Antibody variants against a DUF3310 domain-containing protein

The target was a DUF3310 domain-containing protein, possibly a single domain of it, with this sequence: MMAELAAPATQGPQGPRKHAHYHKPCPYPSIDVYRVLELFNVVDPCIQHAVKKLLVAGGRGQKDITKDIQESIDTLIRWQEMRAEETR

The site was a largely helical surface with adjoining loop residues, mixing hydrophobic and charged side chains. The binder was an antibody Fv made of heavy-chain (HC) and light-chain (LC) variable domains.

Starting design: VH: QVQLQQSGPRLVRPSQTLSLTCAISGDSISTGIYFWSWIRQSPSRGLEWLGRTFPLDSDLNKYAVSVESRITVNPDTSRNQFTLQLNSVTPEDTALYYCAREGVGWRGGIYFDYWGQGTLVTVSS VL: QSALTQPASVSGSPGQSITISCTGTSSDDRYFSYVHWYQQHPDKAPKVLLYEVNKRPSGVSSRFSGSKSGNTASLTISGLQAEDQADYHCQSRLRITIPVFGGGTKLTVL

In silico complex, binder last:
Amino acid sequence: MMAELAAPATQGPQGPRKHAHYHKPCPYPSIDVYRVLELFNVVDPCIQHAVKKLLVAGGRGQKDITKDIQESIDTLIRWQEMRAEETR
Amino acid sequence: QVQLQQSGPRLVRPSQTLSLTCAISGDSISTGIYFWSWIRQSPSRGLEWLGRTFPLDSDLNKYAVSVESRITVNPDTSRNQFTLQLNSVTPEDTALYYCAREGVGWRGGIYFDYWGQGTLVTVSS
Amino acid sequence: QSALTQPASVSGSPGQSITISCTGTSSDDRYFSYVHWYQQHPDKAPKVLLYEVNKRPSGVSSRFSGSKSGNTASLTISGLQAEDQADYHCQSRLRITIPVFGGGTKLTVL
């Protein structure tokens, strides 16, 4: 097990929840996109960028949602290319 | 192979801005999707991470709390470089400064896989 | 004041094994998920020695190994050699993606 384990606080009296890794303890009364990234331990810069764009797609005033989606796609394609370079 | 080459002044007066540049060869700051960091080293504090830039999205830039009010880290993609600016320096900012690339392991480990050669910066009158 | 605690110095004789510890300040393992180690010779930049607890980059001798139990990571150097005399730094991250270094350990080979 190399990943961060689910915290004990995700287990209640009824036992482990389905898909326990989808549930993260949240001690905050409100959260922003960066706190979401932190709670789910998203550290890869490509993945951070893509998730941020997707979560707030089209919500930045005049920013086109299509542009947000395309930027996320471009970043994820680059991520795949970088991983392929590393396995050669 | 990736190499990081630092440049900048070695003596800075108190209250001035410390500016250092890190030139990258063997990788592209614009197409290699990494965080790029500055780290400093002093006898009293050891290695201390200062901040990072993400060239594609500056909203992901982040700075150590100890310097966040005075620091900026910026990419210069046209010159394949990134810079450190630390404002209002004091003698406590005297240290050996390094630039580094943040590598990310398979399960999200963050480590520094390439380092610059280091620049000893003295802050004194 | 580092969030990661290392002994200031350790020493050993050639051929011996030594261990350098790195202890997190929190009892919550989530804050101390991955530990990395750097070797730094005098007047040189640090160089990654181990990453993600126990993985060796290409070119790093198998004499260097790593482990982690609870809040303590360990770097072990077996068959100690004179050229192993250096500073050793552990590094992890805080709950968010902030890198944090230990205070460093000076290894002396007697």

Binder residues carry an HC or LC label, unlabelled residues belong to the target, and numbering runs sequentially along each chain. All structures and binding effects were computed, and none was measured.

In the starting model, HC Phe35, HC Phe54 and HC Val104 gathered around Pro45, HC Ile110 rested on Val43, and HC Ile33 lay against Cys46, Arg78 and Met82. HC Asp57 and HC Asp59 paired with Lys52, while the light chain reached Glu38 and Asn41. Each design was built on and compared with the parent, meaning the best design up to that point.

1. For binding to the target, HC I33P was predicted to be detrimental. The CDR-H1 isoleucine had covered Cys46, Arg78 and Met82, whereas the proline variant could not be placed reliably. Proline restricts the backbone and removes its amide hydrogen, so an altered loop shape may have mattered more than the lost side chain. The starting design remained the parent.

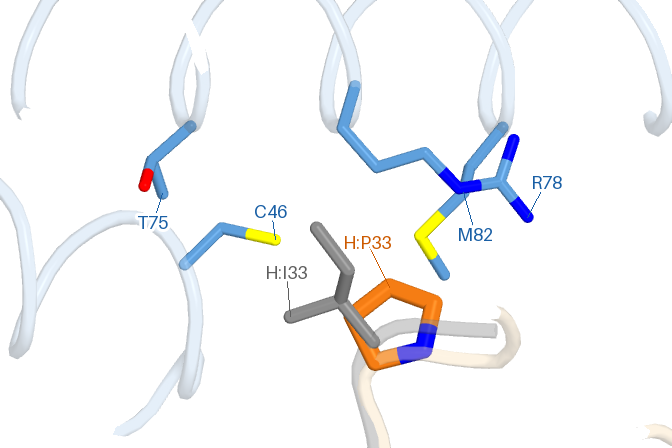
HC I33P beside Cys46, Thr75, Arg78 and Met82, with the old side chain gray, the new one orange and target residues blue. The close-ups each come from a single predicted structure, whose polar contacts are dashed; the description keeps to bonds found in a majority of the models.

2. Should HC F54R/G108Y and LC R30H/R93Y be made, the prediction ran, recognition of the target would deteriorate sharply. HC Phe54 had lain against Pro45 and His49, and LC Arg93 had hydrogen-bonded to Asn41; HC Gly108 and LC Arg30 only grazed the target. No dependable complex emerged. Putting a charge in place of the ring beside Pro45 was a plausible cost, though no mutation was tested alone, and the set was dropped.

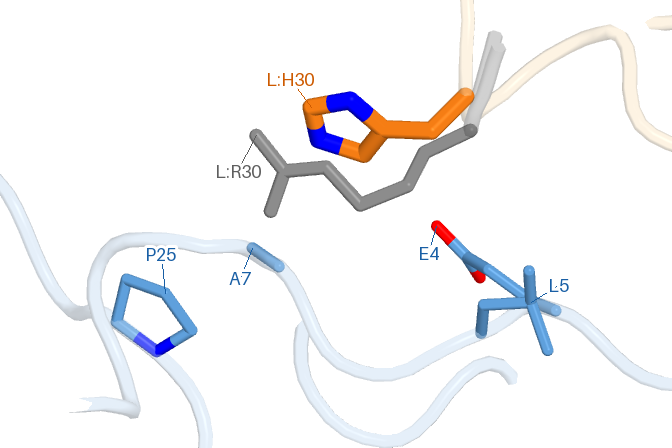
LC R30H, laid onto the parent's pose, with Glu4, Leu5, Ala7 and Pro25.

3. With HC D59L/R107K/G108D/I110R made in this binder, modelled binding went down steeply. The leucine could not reproduce the salt bridge from HC Asp59 to Lys52, and the arginine brought a long, charged side chain where HC Ile110 had met Val43. The other mutated positions had made only marginal contact. Either mismatch could have contributed, but the variant's placement was too uncertain to tell, and the parent stood.

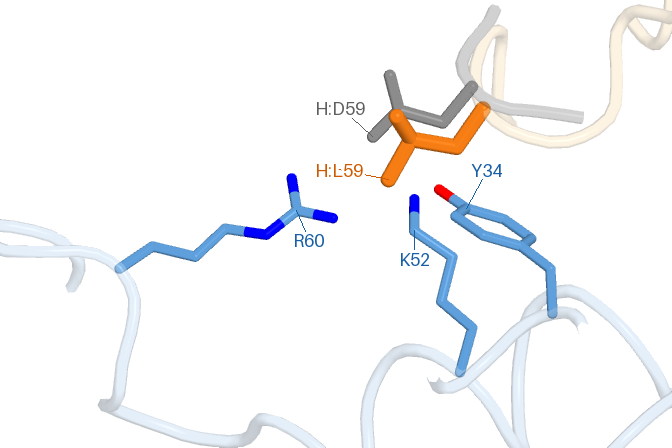
HC D59L, superimposed on the parent's pose, with target Tyr34, Lys52 and Arg60.

4. In comparison to the parent, the binder carrying LC R95A showed essentially no change in predicted affinity. The CDR-L3 arginine had only brushed Tyr28 and Glu38, and the alanine still brushed Glu38. The long side chain apparently contributed little in this background. The mutation was not kept.

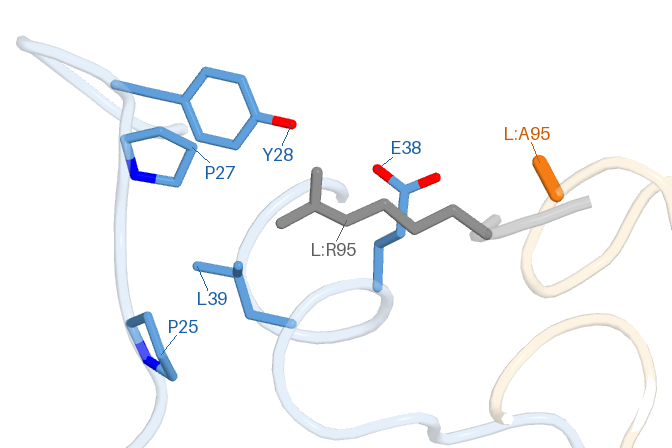
LC R95A near Pro27, Tyr28, Glu38 and Leu39.

5. The binder with HC F35Y underperformed the parent in computed binding. The CDR-H1 phenylalanine had sat against Pro45, and the tyrosine variant gave no trustworthy arrangement. A hydroxyl is costly to bury without a hydrogen-bond partner, and this parent may not have positioned it to find one. Phenylalanine was retained.

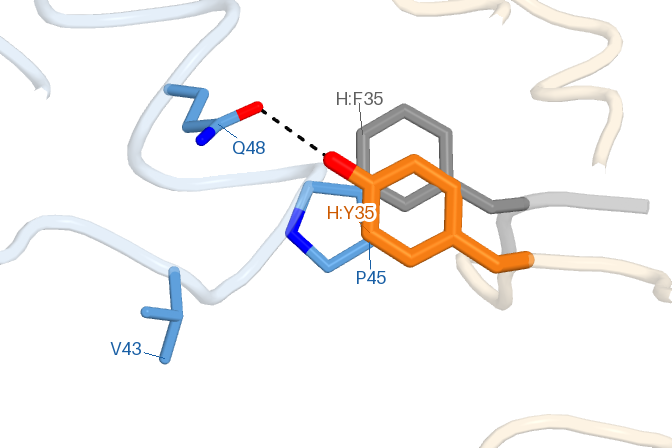
HC F35Y with Val43, Pro45 and Gln48.

6. For binding to the target, HC L56D together with LC E52L was detrimental in the calculation. HC Leu56 in CDR-H2 had touched His49 only lightly, and LC Glu52 in CDR-L2 had no consistent partner. These sparse contacts did not explain the loss, and the variant's binding mode was unresolved. Neither mutation was carried forward.

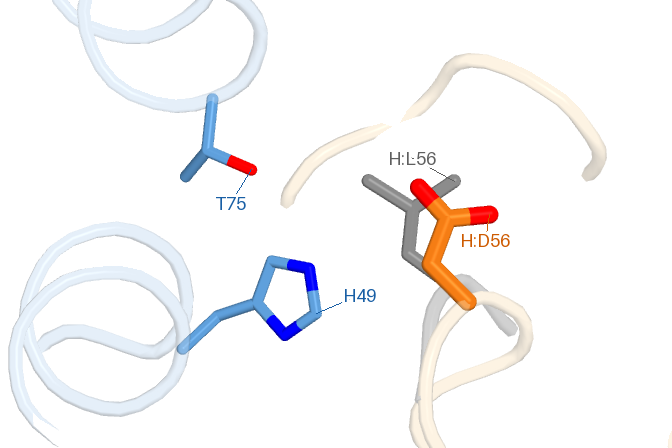
HC L56D with His49 and Thr75.

7. Were HC T31R/G103K/I110V and LC I96N made, recognition of the target was expected to improve. HC Gly103 in CDR-H3 had lacked a stable contact, whereas the lysine formed a salt bridge with Glu86. The others preserved existing roles: HC Arg31 kept the backbone hydrogen bond to Arg78, HC Val110 stayed on Val43, and LC Asn96 stayed on Glu38. Elsewhere, HC Asp59 gained a hydrogen bond to target Tyr34, and LC Arg93 settled against Val43. The new charge pair was an attractive explanation, but its effect was not isolated. This design became the parent.

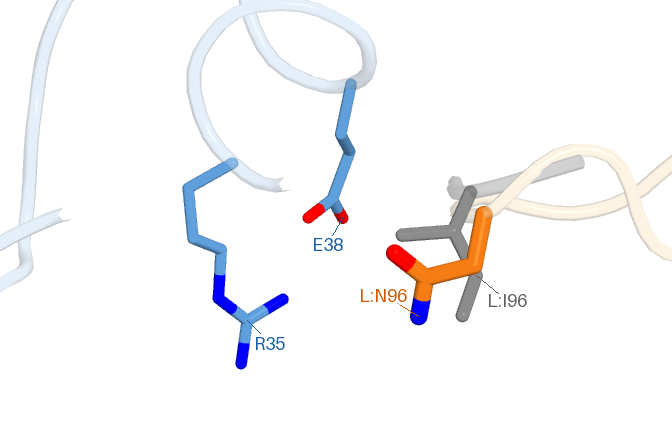
LC I96N with Arg35 and Glu38.

8. When HC F35Y/K103G/V110Y and LC N96I were made in this binder, predicted binding went down a long way. The return to glycine removed the lysine that paired with Glu86, and the light-chain reversion restored isoleucine beside Glu38. Tyrosines replaced the side chains facing Pro45 and Val43. Loss of the salt bridge and crowding at Val43 were both credible causes, with no reliable structure to separate them. The parent stayed in place.

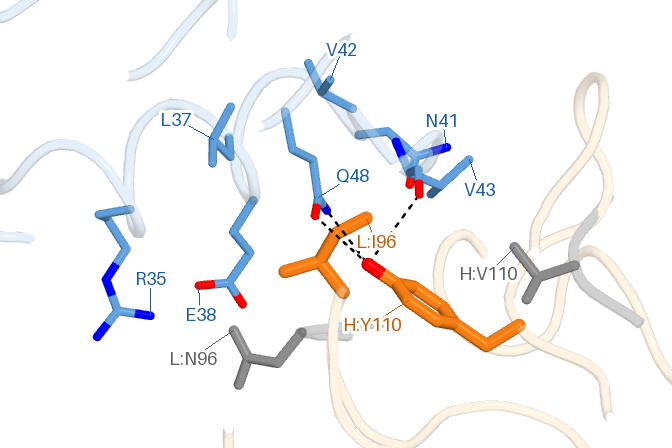
LC N96I and HC V110Y with Leu37, Glu38, Asn41, Val43 and Gln48.

9. Compared with the parent, the binder carrying HC L60F and LC R93V showed a large loss of computed affinity. HC Leu60 in CDR-H2 had fitted against Gln48 and His49, while LC Arg93 had bonded to Asn41 and leaned on Val43. The variant could not be positioned with confidence. A rigid ring may have been too bulky for the leucine's space, and valine could supply neither the reach nor the hydrogen bonding of arginine. Both were discarded.

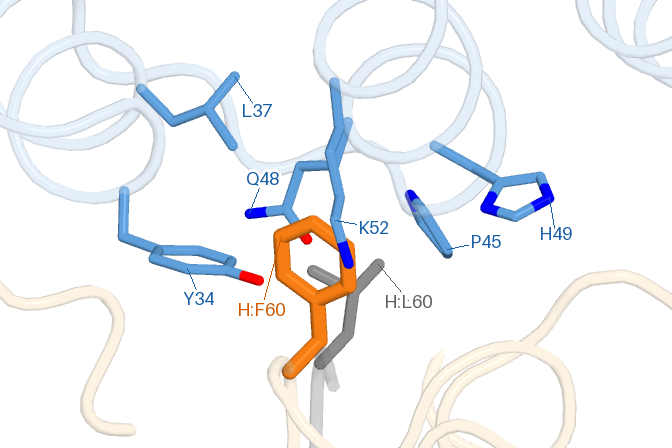
HC L60F among target Tyr34, Leu37, Gln48, His49 and Lys52.

10. The binder with HC I33H/F35I/D57W and LC R95V was predicted to underperform the parent by a wide margin. HC Asp57 had hydrogen-bonded to His49 and paired with Lys52, and in this parent LC Arg95 formed a salt bridge with Glu38. Both charges were removed, while the CDR-H1 surface facing Pro45, Cys46, Arg78 and Met82 was reshaped. The new contacts could not be established, so the loss could not be apportioned. Nothing was kept.

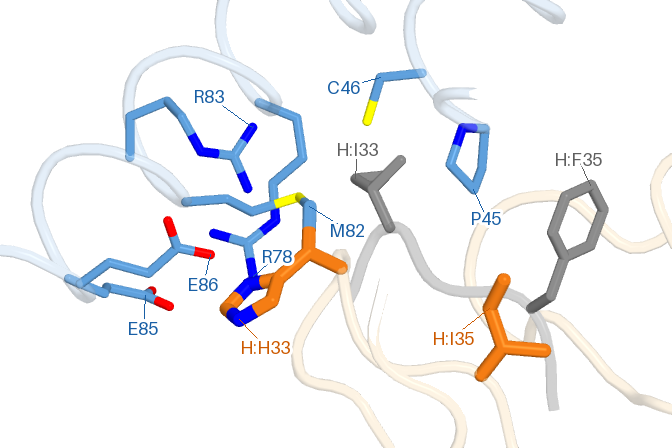
HC I33H/F35I with Pro45, Cys46, Arg78, Met82 and Glu86.

11. For modelled binding to the target, HC V104G was detrimental. The CDR-H3 valine had pressed against Val43 and Asp44 and made a backbone hydrogen bond to Arg83; glycine merely skimmed Asp44 and Pro45. HC Trp106 moved from Arg83 to Ile47, and HC Val110 lost Val43. In this parent, the valine seemed to help hold the wider loop in position, and it was retained.

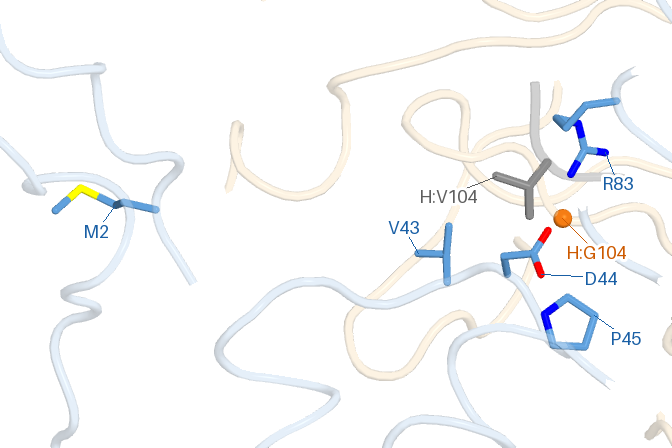
HC V104G with Val43, Asp44, Pro45 and Arg83.

12. Should HC D59M and LC Y31T be introduced, the calculation indicated, recognition of the target would deteriorate. HC Asp59 had engaged target Tyr34 and Lys52, and LC Tyr31 in CDR-L1 had rested on Asn41. No clear bound arrangement was found. As in design 3, a hydrophobic replacement for HC Asp59 accompanied a loss, suggesting that the carboxylate mattered, although other mutations were present both times. The parent was unchanged.

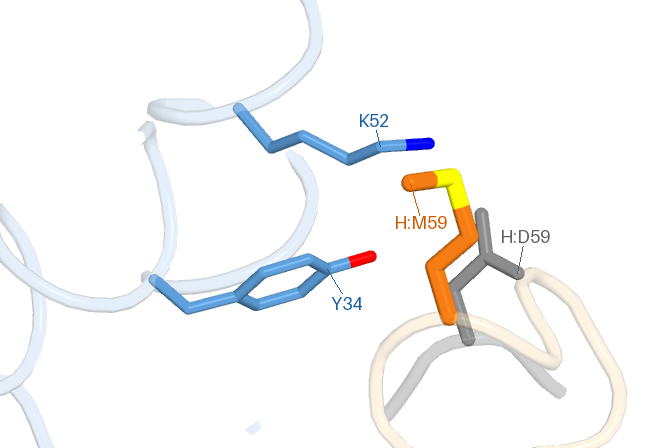
HC D59M with target Tyr34 and Lys52.

13. Once HC L60Y/G105N was made in this binder, computed binding went down sharply. HC Leu60 had contacted Gln48 and His49, and HC Gly105 had just reached Arg83; where their replacements sat was uncertain. The result echoed design 9 and hinted that an aromatic ring fitted poorly at HC position 60, though losing a flexible CDR-H3 glycine could also have hurt. The pair was dropped.

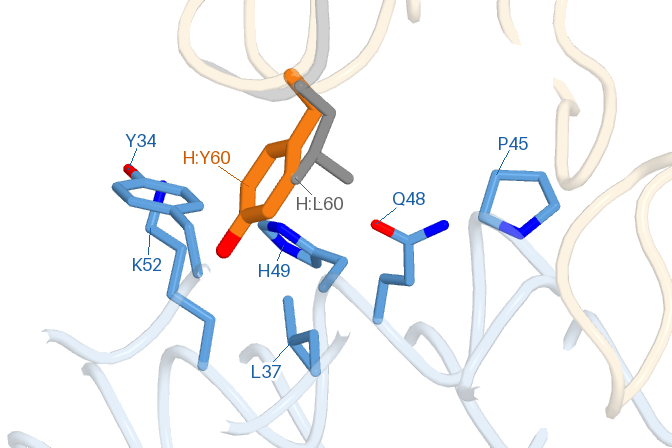
HC L60Y, overlaid on the parent's pose, with target Tyr34, Leu37, Gln48, His49 and Lys52.

14. In comparison to the parent, the binder carrying HC I33G/W106R showed a gain in predicted affinity. Glycine kept only glancing contact with the isoleucine's former partners, and the arginine found no steady partner where tryptophan had lain on Arg83. However, HC Gly32 gained a backbone hydrogen bond to Arg78, HC Leu56 closed on His49, and HC Asp59 drew against Lys52. Hydrogen bonds from HC Asp57 to His49 and from HC Asp59 to target Tyr34 were lost. Removing bulk perhaps let the heavy-chain loops reseat, but neither mutation could be credited alone. This design became the parent.

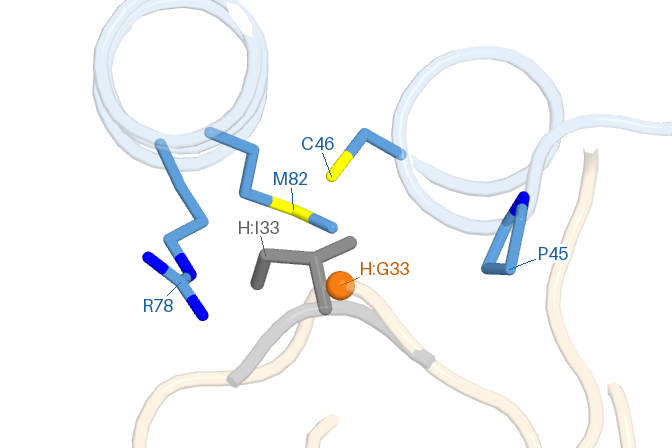
HC I33G with Pro45, Cys46, Arg78 and Met82.

15. The binder with HC V104G was predicted to outbind this parent. Valine had contacted Val43, Asp44 and Pro45, and glycine instead made a backbone hydrogen bond to Arg83. In CDR-H2, HC Asp57 gained a salt bridge with Lys53, HC Asp59 a backbone hydrogen bond to target Tyr34, and HC Leu60 contact with Lys52, while LC Arg93 lost its bond to Asn41. The same mutation had been unfavorable in design 11, so its value depended on the HC I33G/W106R background, where added flexibility may have allowed a better fit. It was carried forward.

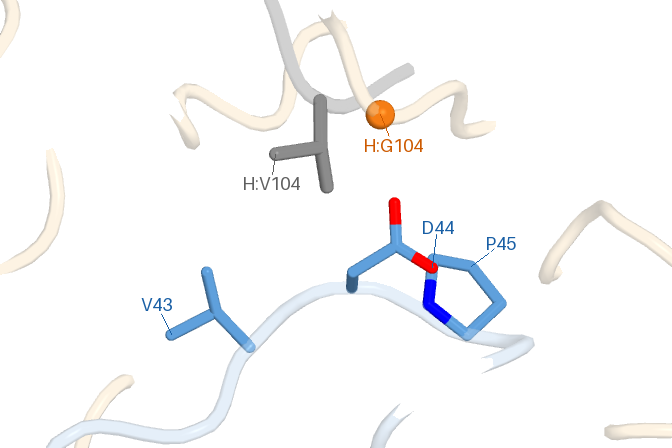
HC V104G with Val43, Asp44 and Pro45.

16. For binding to the target, HC F35Y was computed to be roughly neutral. Phenylalanine had lain against Pro45 and Gln48. Tyrosine contacted Asp44 and Pro45 and hydrogen-bonded to Gln48 and the Val43 backbone. Meanwhile, HC Asp57 lost its close packing with His49 and Lys52, and HC Asp59 its backbone bond to target Tyr34. Having partners for the hydroxyl may have avoided the penalty of design 5, but gains and losses seemingly cancelled, and the parent was kept.

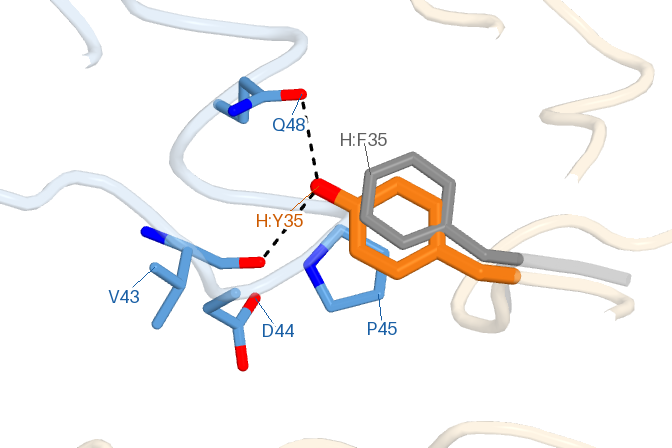
HC F35Y with Val43, Asp44, Pro45 and Gln48.

The best overall was design 15, which carried HC T31R/I33G/G103K/V104G/W106R/I110V and LC I96N. Its predicted binding was far better than that of the starting design, and its interface was modelled with confidence.

Final design: VH: QVQLQQSGPRLVRPSQTLSLTCAISGDSISRGGYFWSWIRQSPSRGLEWLGRTFPLDSDLNKYAVSVESRITVNPDTSRNQFTLQLNSVTPEDTALYYCAREKGGRRGGVYFDYWGQGTLVTVSS VL: QSALTQPASVSGSPGQSITISCTGTSSDDRYFSYVHWYQQHPDKAPKVLLYEVNKRPSGVSSRFSGSKSGNTASLTISGLQAEDQADYHCQSRLRNTIPVFGGGTKLTVL

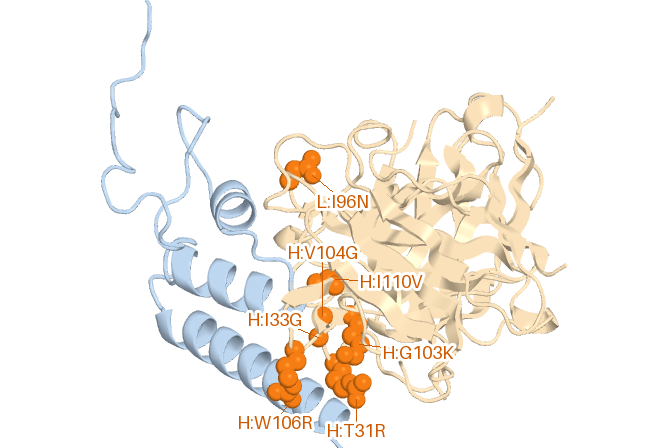
The whole final complex, with the target pale blue, the binder pale orange and side chains that differ from the start as orange spheres.

The predictions favored a hydrophobic center: aromatic rings at HC 35 and HC 54 against Pro45, leucines at HC 56 and HC 60 along His49, and a compact aliphatic residue at HC 110 on Val43. Around it they favored complementary charges, with HC Asp57 and HC Asp59 facing the Lys52 and Lys53 patch and HC Lys103 facing Glu86. Backbone hydrogen bonds from HC Gly32 and HC Gly104 engaged Arg78 and Arg83, although glycine at HC 104 helped only after HC I33G/W106R. The light chain lined the edge at Glu38, Asn41 and Val43.

The predictions disfavored proline at HC 33 and found no advantage in tyrosine at HC 35. On the weaker evidence of combined mutations, they also argued against removing the CDR-H2 aspartates, putting aromatics at HC 60 or large residues at HC 110, and replacing HC Phe54 or LC Arg93. Because HC V104G and HC F35Y each changed their predicted effect between parents, a rejected mutation could merit another look once nearby loops had changed.